Biochemist: The target is regulator of chromosome condensation from Rotaria magnacalcarata: MIWKQISMGAEHACALTDDGIVYVWGSNDDGQCGQPSKVETVPTPRELRLDNPINAISCGYYHTALVDENGRLLLFGNNEDRQLGRSMPDKFAGPMPVSIPDKVKAVACGNQHTVVLTVNGEVLVSGMK

The starting nanobody, numbered sequentially along its chain, is: QVQLVESGGGLVQAGGSLRLSCAASGFTSSYAIFGWYRQAPGKEREFVAAIIWSDGYTYYADSVKGRFTISRDNAKNTVYLQMNSLKPEDTAVYYCAVDDGVFSKDGESDDYWGQGTQVTVSS

The predicted pose of the binder on its target:
Amino acid sequence: MIWKQISMGAEHACALTDDGIVYVWGSNDDGQCGQPSKVETVPTPRELRLDNPINAISCGYYHTALVDENGRLLLFGNNEDRQLGRSMPDKFAGPMPVSIPDKVKAVACGNQHTVVLTVNGEVLVSGMK
Amino acid sequence: QVQLVESGGGLVQAGGSLRLSCAASGFTSSYAIFGWYRQAPGKEREFVAAIIWSDGYTYYADSVKGRFTISRDNAKNTVYLQMNSLKPEDTAVYYCAVDDGVFSKDGESDDYWGQGTQVTVSS
């Protein structure tokens, strides 16, 4: 197993392997580990089950962003500041359905916002800076 | 241009039921999320329920879980809020809202809101 990337939030973390597998651990109070709301904490790294391999990861304070191999953005965790690209609900543990006009090339999370770079070179933002 | 028109509000006795409707037009994304919010006099607007248009997944505020049901009719482009076991504290203006996605170049987002429908629950 060869690790490609790691990222940390305030109370959670995610790690990406070179073959596109994501592991998550830490707090799930807002769904930032992609687990059901009954799961408050993921105490050791847990494989996140996804439809496609992941190319990139980024953690904000209380949310998590992934970009899959097809350029789709996957977001979960806290959404009180619209950091998941939607105005509702306040948090979401499964991938938030997002609409972005082009494929996503890169993602970076701030504390309470999400920045994406599209393949066409557009920079798009959601959340509170 | 998205337009939302709420209907179905009114006066009801505690323990009663109402069904709100939100007729929507102009949204284009299957990933649209529709929601109901409410605002009581002197209070901030609060989330009530949401439904994801594409698959019908629903999400509720704790205060209404088990009493309210959000649903959709794809053929009519309409979202419903069935409110059962109503309480005086449910008295509010109820707003339908939709977002088609909030990622933008300048970080501004345009939520689309209806004008609201009054629900009054008498004790």

Structural biologist: Every structure and every call on binding here is computed, not measured.

Biochemist: What's the verdict on swapping I33T, D99E and S104T into the nanobody?

Structural biologist: Neutral, with predicted binding about unchanged. In CDR1, the smaller Thr33 keeps target Arg86 but loses Met88. In CDR3, Glu99 preserves aspartate's salt bridge to target Arg86 and hydrogen bonds to Ser87, while Thr104 retains the backbone pairing with target Val125. The pose shifts, but the starting design remains the parent.

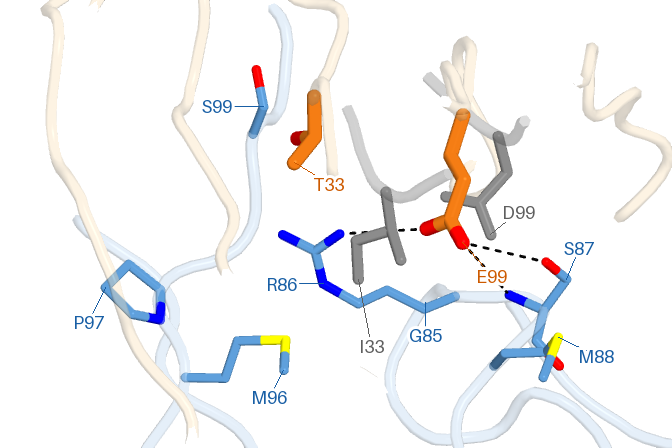
D99E and I33T near target Arg86, Ser87 and Met88, with old side chains gray, new ones orange and target residues blue. Dashes in these pictures mark polar contacts in a single prediction; only those that persist from model to model count as bonds in the text.

Biochemist: Is the candidate with I33D, D99T and F103Y an upgrade or a downgrade?

Structural biologist: Neither; a sideways move in the predictions. Thr99 gives up its target contacts, but Asp33 now forms a salt bridge with target Arg86, perhaps compensating. Tyr103 fills the hydrophobic pocket that held CDR3's phenylalanine, adding a hydrogen bond to target Gln83's backbone. The pose shifts, and the parent stays.

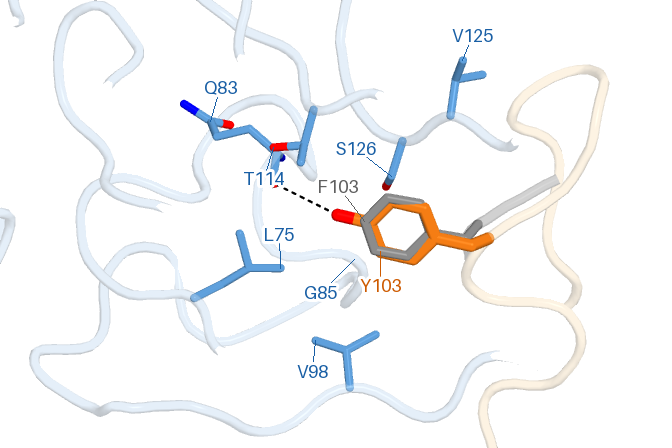
F103Y among target Leu75, Gln83, Val98 and Thr114.

Biochemist: Which direction does binding move with I52L, D99E and V102P?

Structural biologist: Upward, in the model. Val102 had no stable contact, whereas Pro102 rests against target Gly85 and Val98 and makes a backbone hydrogen bond to Ser126. Proline may also stiffen CDR3. Glu99 holds target Arg86 and Ser87, and CDR2's Leu52 keeps target Pro97 but loses Phe92. With the pose shifting too, no single swap earns the credit. This becomes the parent.

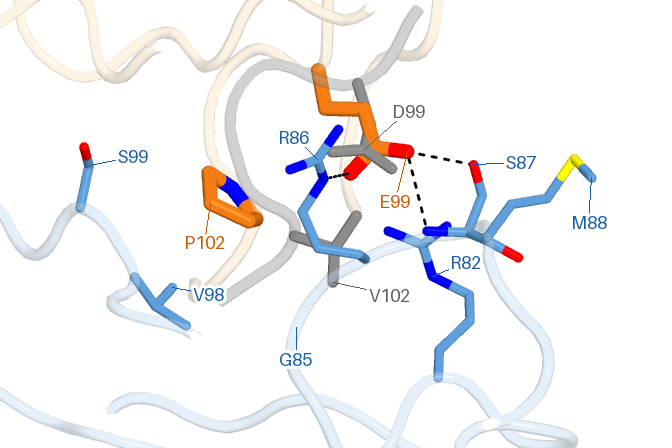
D99E and V102P beside target Gly85, Arg86, Ser87 and Val98.

Biochemist: After S104T alone, does the nanobody bind more or less avidly?

Structural biologist: Apparently neither; predicted binding is level. Serine and threonine both pair with target Val125 through the backbone, so the extra methyl probably has little to do. The parent keeps serine.

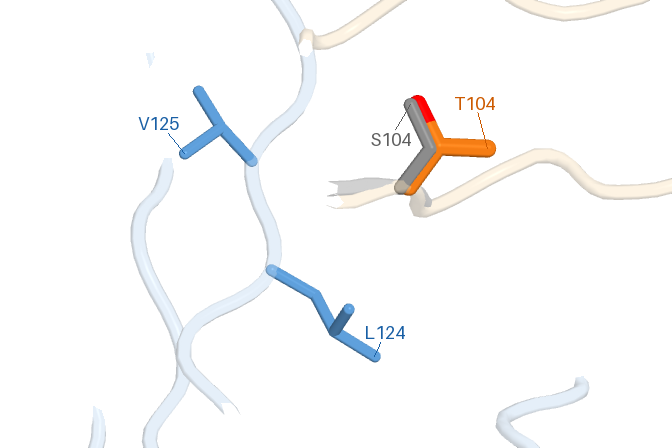
S104T beside target Leu124 and Val125.

Biochemist: Can E99W be regarded as beneficial for engaging the target?

Structural biologist: No, it is predicted to be severely detrimental, and no reliable complex emerges. Tryptophan cannot reproduce glutamate's salt bridge to target Arg86, and its bulk probably fits poorly beside Ser87. Glu99 stays.

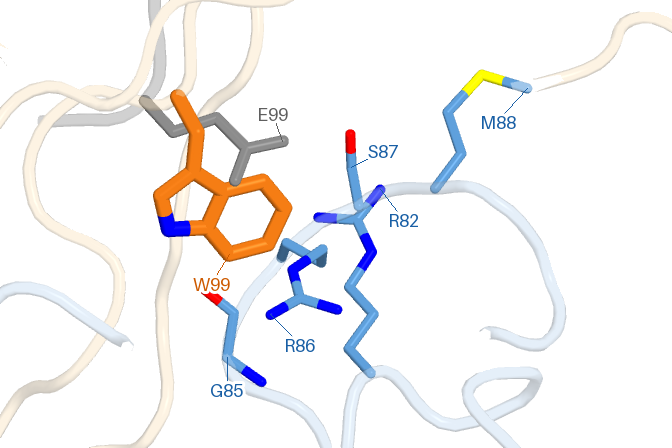
E99W near target Arg82, Arg86 and Ser87.

Biochemist: With G101A, is binding tightened or loosened?

Structural biologist: Tightened, by the look of the prediction. The contacts don't explain it: neither residue touches the target consistently, and nanobody Asp111 even loses its salt bridge to target Arg82. Alanine may restrict CDR3's flexibility in a useful way. Ala101 joins the parent.

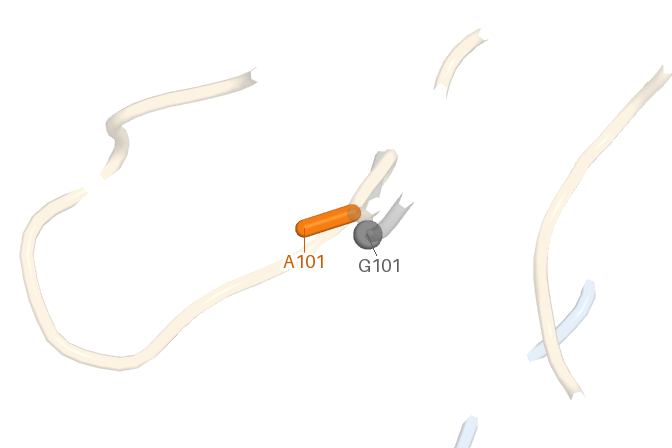
G101A, with no target residue close enough to draw.

Biochemist: What's the verdict on I33Y, E108M and S109N?

Structural biologist: Unfavourable, with weaker predicted binding. Tyr33 keeps isoleucine's contacts with target Arg86 and Val98 and adds hydrogen bonds to the backbone from Pro97 to Ser99. In CDR3, Asn109 retains serine's hydrogen bond to target Arg82, and position 108 stays unengaged. The added contacts leave the decline unexplained, and the parent stands.

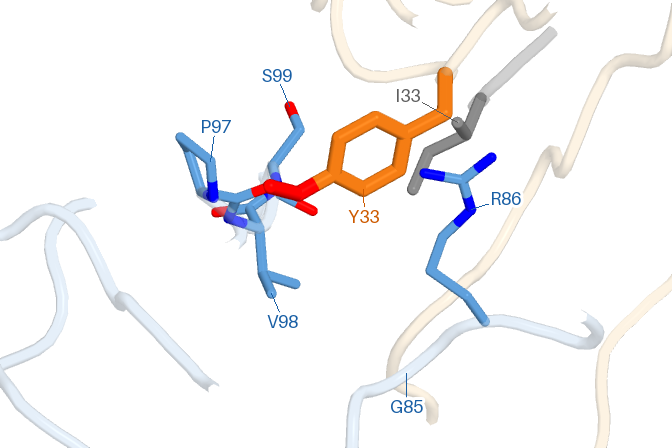
I33Y between target Arg86 and the Pro97 to Ser99 stretch.

Biochemist: Is Y31T an upgrade or a downgrade?

Structural biologist: Neither, as modelled. CDR1's tyrosine lies against target Ser99, Ile100 and Pro101 and hydrogen-bonds to the Pro101 backbone. Threonine merely touches Pro101, so the ring's extra contacts seem dispensable. The parent keeps tyrosine.

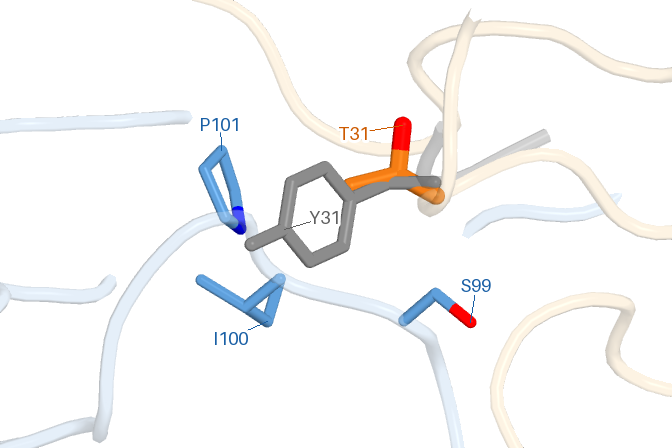
Y31T beside target Ser99, Ile100 and Pro101.

Biochemist: Which way does binding move with E99W, F103W and S104R?

Structural biologist: Steeply downward in the prediction, with no trustworthy pose. The parent's Glu99 pairs with target Arg82 and Arg86, Phe103 fills the pocket, and Ser104 bonds to target Val125. E99W was damaging enough alone, so we learn little about the other swaps. None is kept.

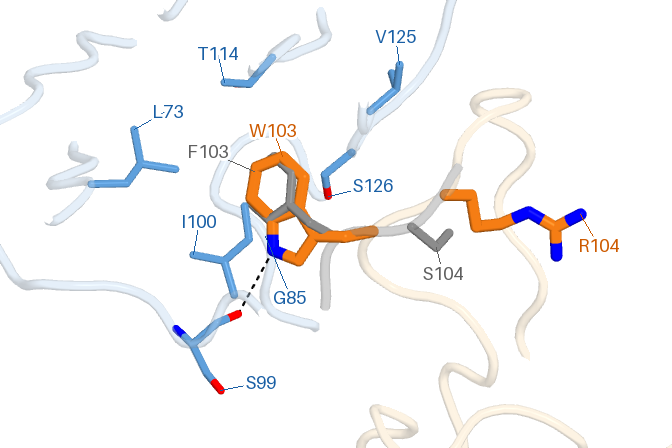
F103W and S104R near target Leu73, Ile100, Thr114 and Val125.

Biochemist: After Y31I and D106V, is the target bound more or less avidly?

Structural biologist: Far less avidly, the model suggests, and it cannot place the nanobody with confidence. Tyr31's contacts around target Pro101 looked expendable, and CDR3's Asp106 had no lasting ones, so lost contacts hardly explain this. Either new hydrophobic side chain might disturb its loop. The parent is unchanged.

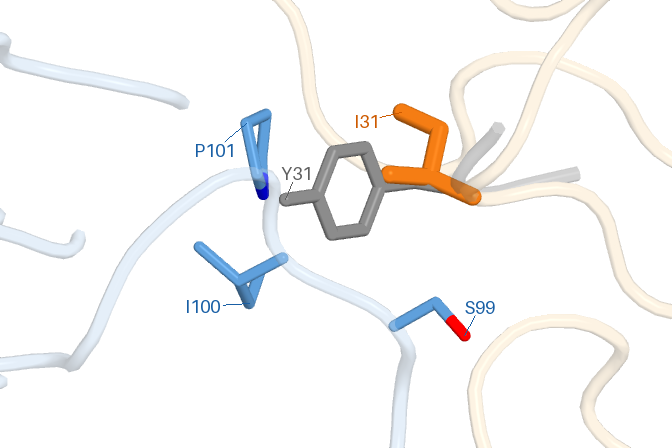
Y31I near target Ser99, Ile100 and Pro101.

Biochemist: Can Y31T, I33T and Y57R together be regarded as beneficial?

Structural biologist: Yes, the predicted gain is large. Thr33 trades isoleucine's contact with target Val98 for a hydrogen bond to Arg86. In CDR2, Arg57 keeps tyrosine's contact with target Pro97 and also lies against Arg72, despite their like charges. Arginines can stack their flat ends, which may help. Thr31 touches only target Pro101 and was neutral alone, so the other swaps are likelier contributors. All three enter the parent.

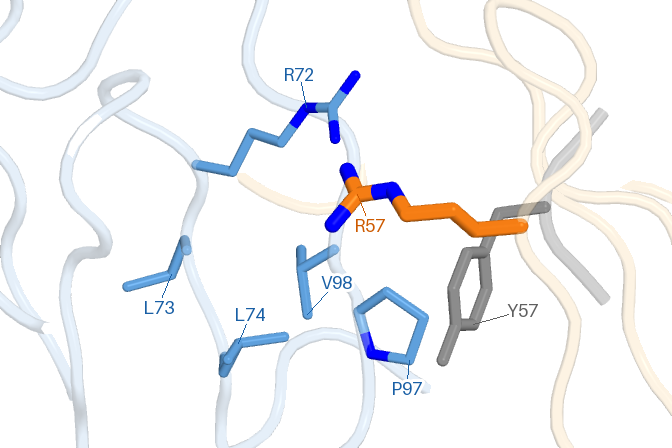
Y57R beside target Arg72 and Pro97.

Biochemist: With T33R and F103Y, is binding tightened or loosened?

Structural biologist: Greatly loosened, going by the prediction. Arg33 abandons target Arg86 for Met88, Met96 and the Leu84 backbone, and nanobody Glu99 loses its salt bridge to Arg86. Tyr103 keeps most pocket contacts and appeared in a neutral candidate earlier, so I suspect the long, positive side chain at 33. Both are dropped.

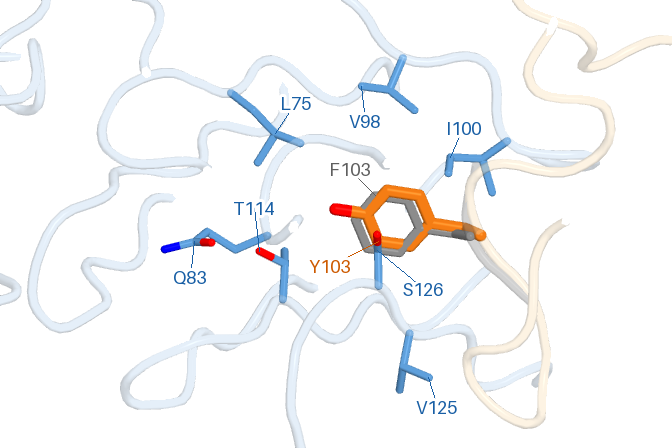
F103Y among target Leu75, Val98, Ile100 and Thr114.

Biochemist: What's the verdict on S104T with D111N?

Structural biologist: Favourable: predicted binding improves. CDR3's Asp111 only grazed target Ser87, whereas the neutral amide of Asn111 hydrogen-bonds to it. Thr104 keeps the backbone link to target Val125. Since S104T did nothing alone in an earlier parent, Asn111 is the likelier cause. Both carry forward.

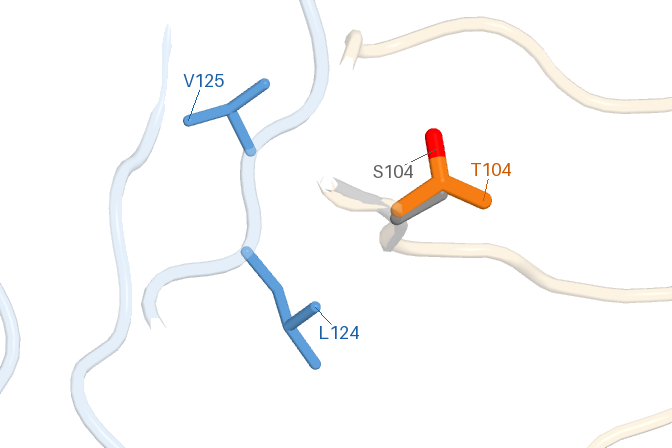
S104T alongside target Leu124 and Val125.

Biochemist: Is the P102D, F103Y and T104Y candidate an upgrade or a downgrade?

Structural biologist: A major predicted downgrade, without a dependable pose. These swaps rewrite the segment that covers target Gly85 and Val98, fills the pocket and pairs with Val125. Replacing rigid proline with a charge beside a hydrophobic surface could be costly, as could bulk at 104, but the effects can't be separated. The parent stays.

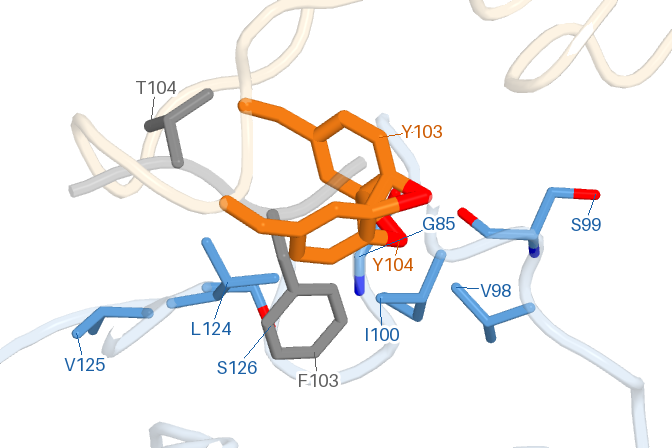
F103Y and T104Y near target Val98, Ile100, Leu124 and Val125.

Biochemist: Which direction does binding move with T33Q and L52F?

Structural biologist: Sharply downward, as computed. Gln33 leaves target Arg86, where threonine made hydrogen bonds, for the backbone of Val98 and Ser99. Phe52 keeps leucine's contacts with target Pro97 and Val98 but loses Ser99, and nanobody Asn111 lets go of target Ser87. The larger side chains may crowd this stretch. Neither is adopted.

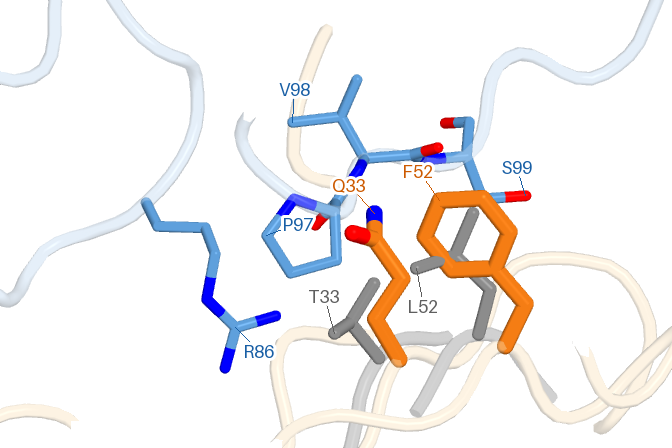
L52F and T33Q near target Arg86, Pro97, Val98 and Ser99.

Biochemist: After T33F, R57Y and S109D, does the nanobody bind more or less avidly?

Structural biologist: Much less avidly, the prediction says. Phe33 touches target Arg86 without threonine's hydrogen bonds, and Tyr57 keeps target Pro97 but loses Arg72. Asp109 turns a hydrogen bond with target Arg82 into a salt bridge, while nanobody Glu99 loses its own bridge there. Any of these could contribute, and the parent is retained.

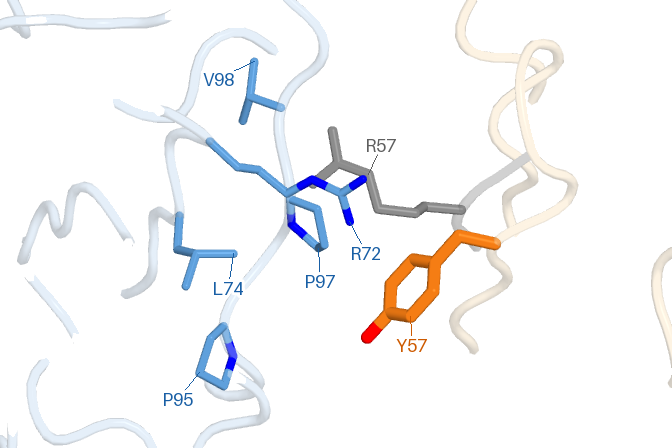
R57Y near target Arg72, Leu74 and Pro97.

Biochemist: Can R57Y by itself be regarded as beneficial?

Structural biologist: No, the model finds it strongly detrimental. Tyr57 touches target Arg72 and Pro97, as arginine did, and nanobody Asp55 even gains a salt bridge to Arg72. However, nanobody Leu52 loses target Val98, and Pro102 loses target Ser99. Arginine may seat the neighbouring loops better, though the contacts explain this only partly. Arg57 stays.

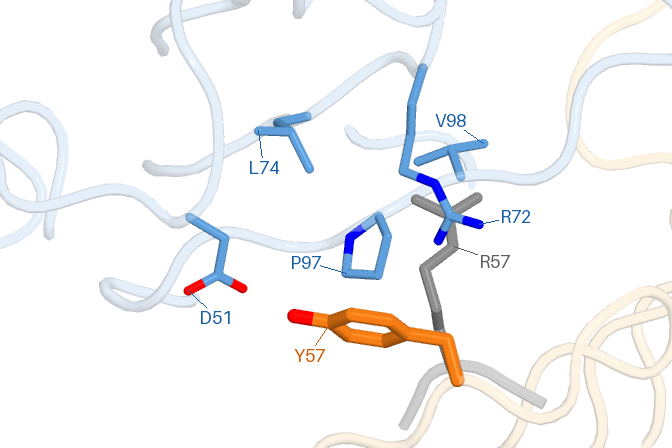
R57Y beside target Asp51, Arg72 and Pro97.

Biochemist: Which design comes out best overall?

Structural biologist: The parent carrying Y31T, I33T, I52L, Y57R, D99E, G101A, V102P, S104T and D111N has a confidently modelled interface and far better predicted binding than the start: QVQLVESGGGLVQAGGSLRLSCAASGFTSSTATFGWYRQAPGKEREFVAAILWSDGRTYYADSVKGRFTISRDNAKNTVYLQMNSLKPEDTAVYYCAVEDAPFTKDGESDNYWGQGTQVTVSS

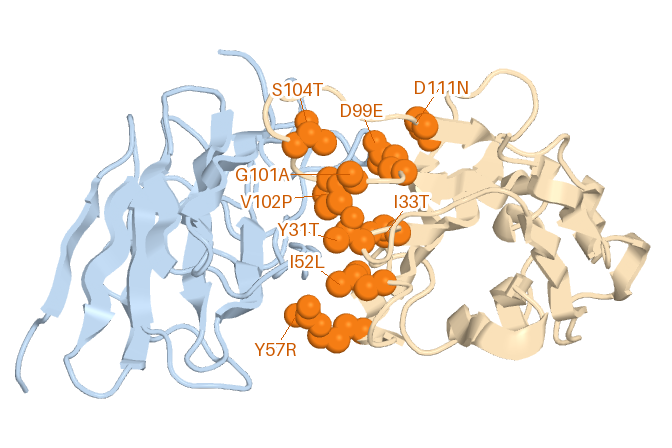
The final complex, with the target pale blue, the nanobody pale orange and side chains that differ from the start as orange spheres.

Biochemist: So what does this target want from a binder?

Structural biologist: The predictions favour a CDR3 that puts Phe103 into the hydrophobic pocket lined by target Leu73, Leu75, Val98, Ile100, Val116 and Leu124. Ala101 and Pro102 lead into it, and a small residue at 104 pairs its backbone with target Val125, with Lys105 meeting target Glu122.

The target's loop around Arg82, Arg86 and Ser87 favours acidic and compact polar partners: Glu99 for salt bridges, and Thr33, Ser109 and Asn111 for hydrogen bonds. From CDR2, the predictions favour Leu52 along target Pro97 to Ser99 and Arg57 against target Arg72, despite the matching charge. Nanobody position 31 accepts tyrosine or threonine.

They disfavour tryptophan at nanobody position 99 and a return to tyrosine at 57. Every candidate with a long or aromatic residue at 33 also fares worse, though always alongside other swaps. Extra contacts or salt bridges alone are no guarantee of better predicted binding.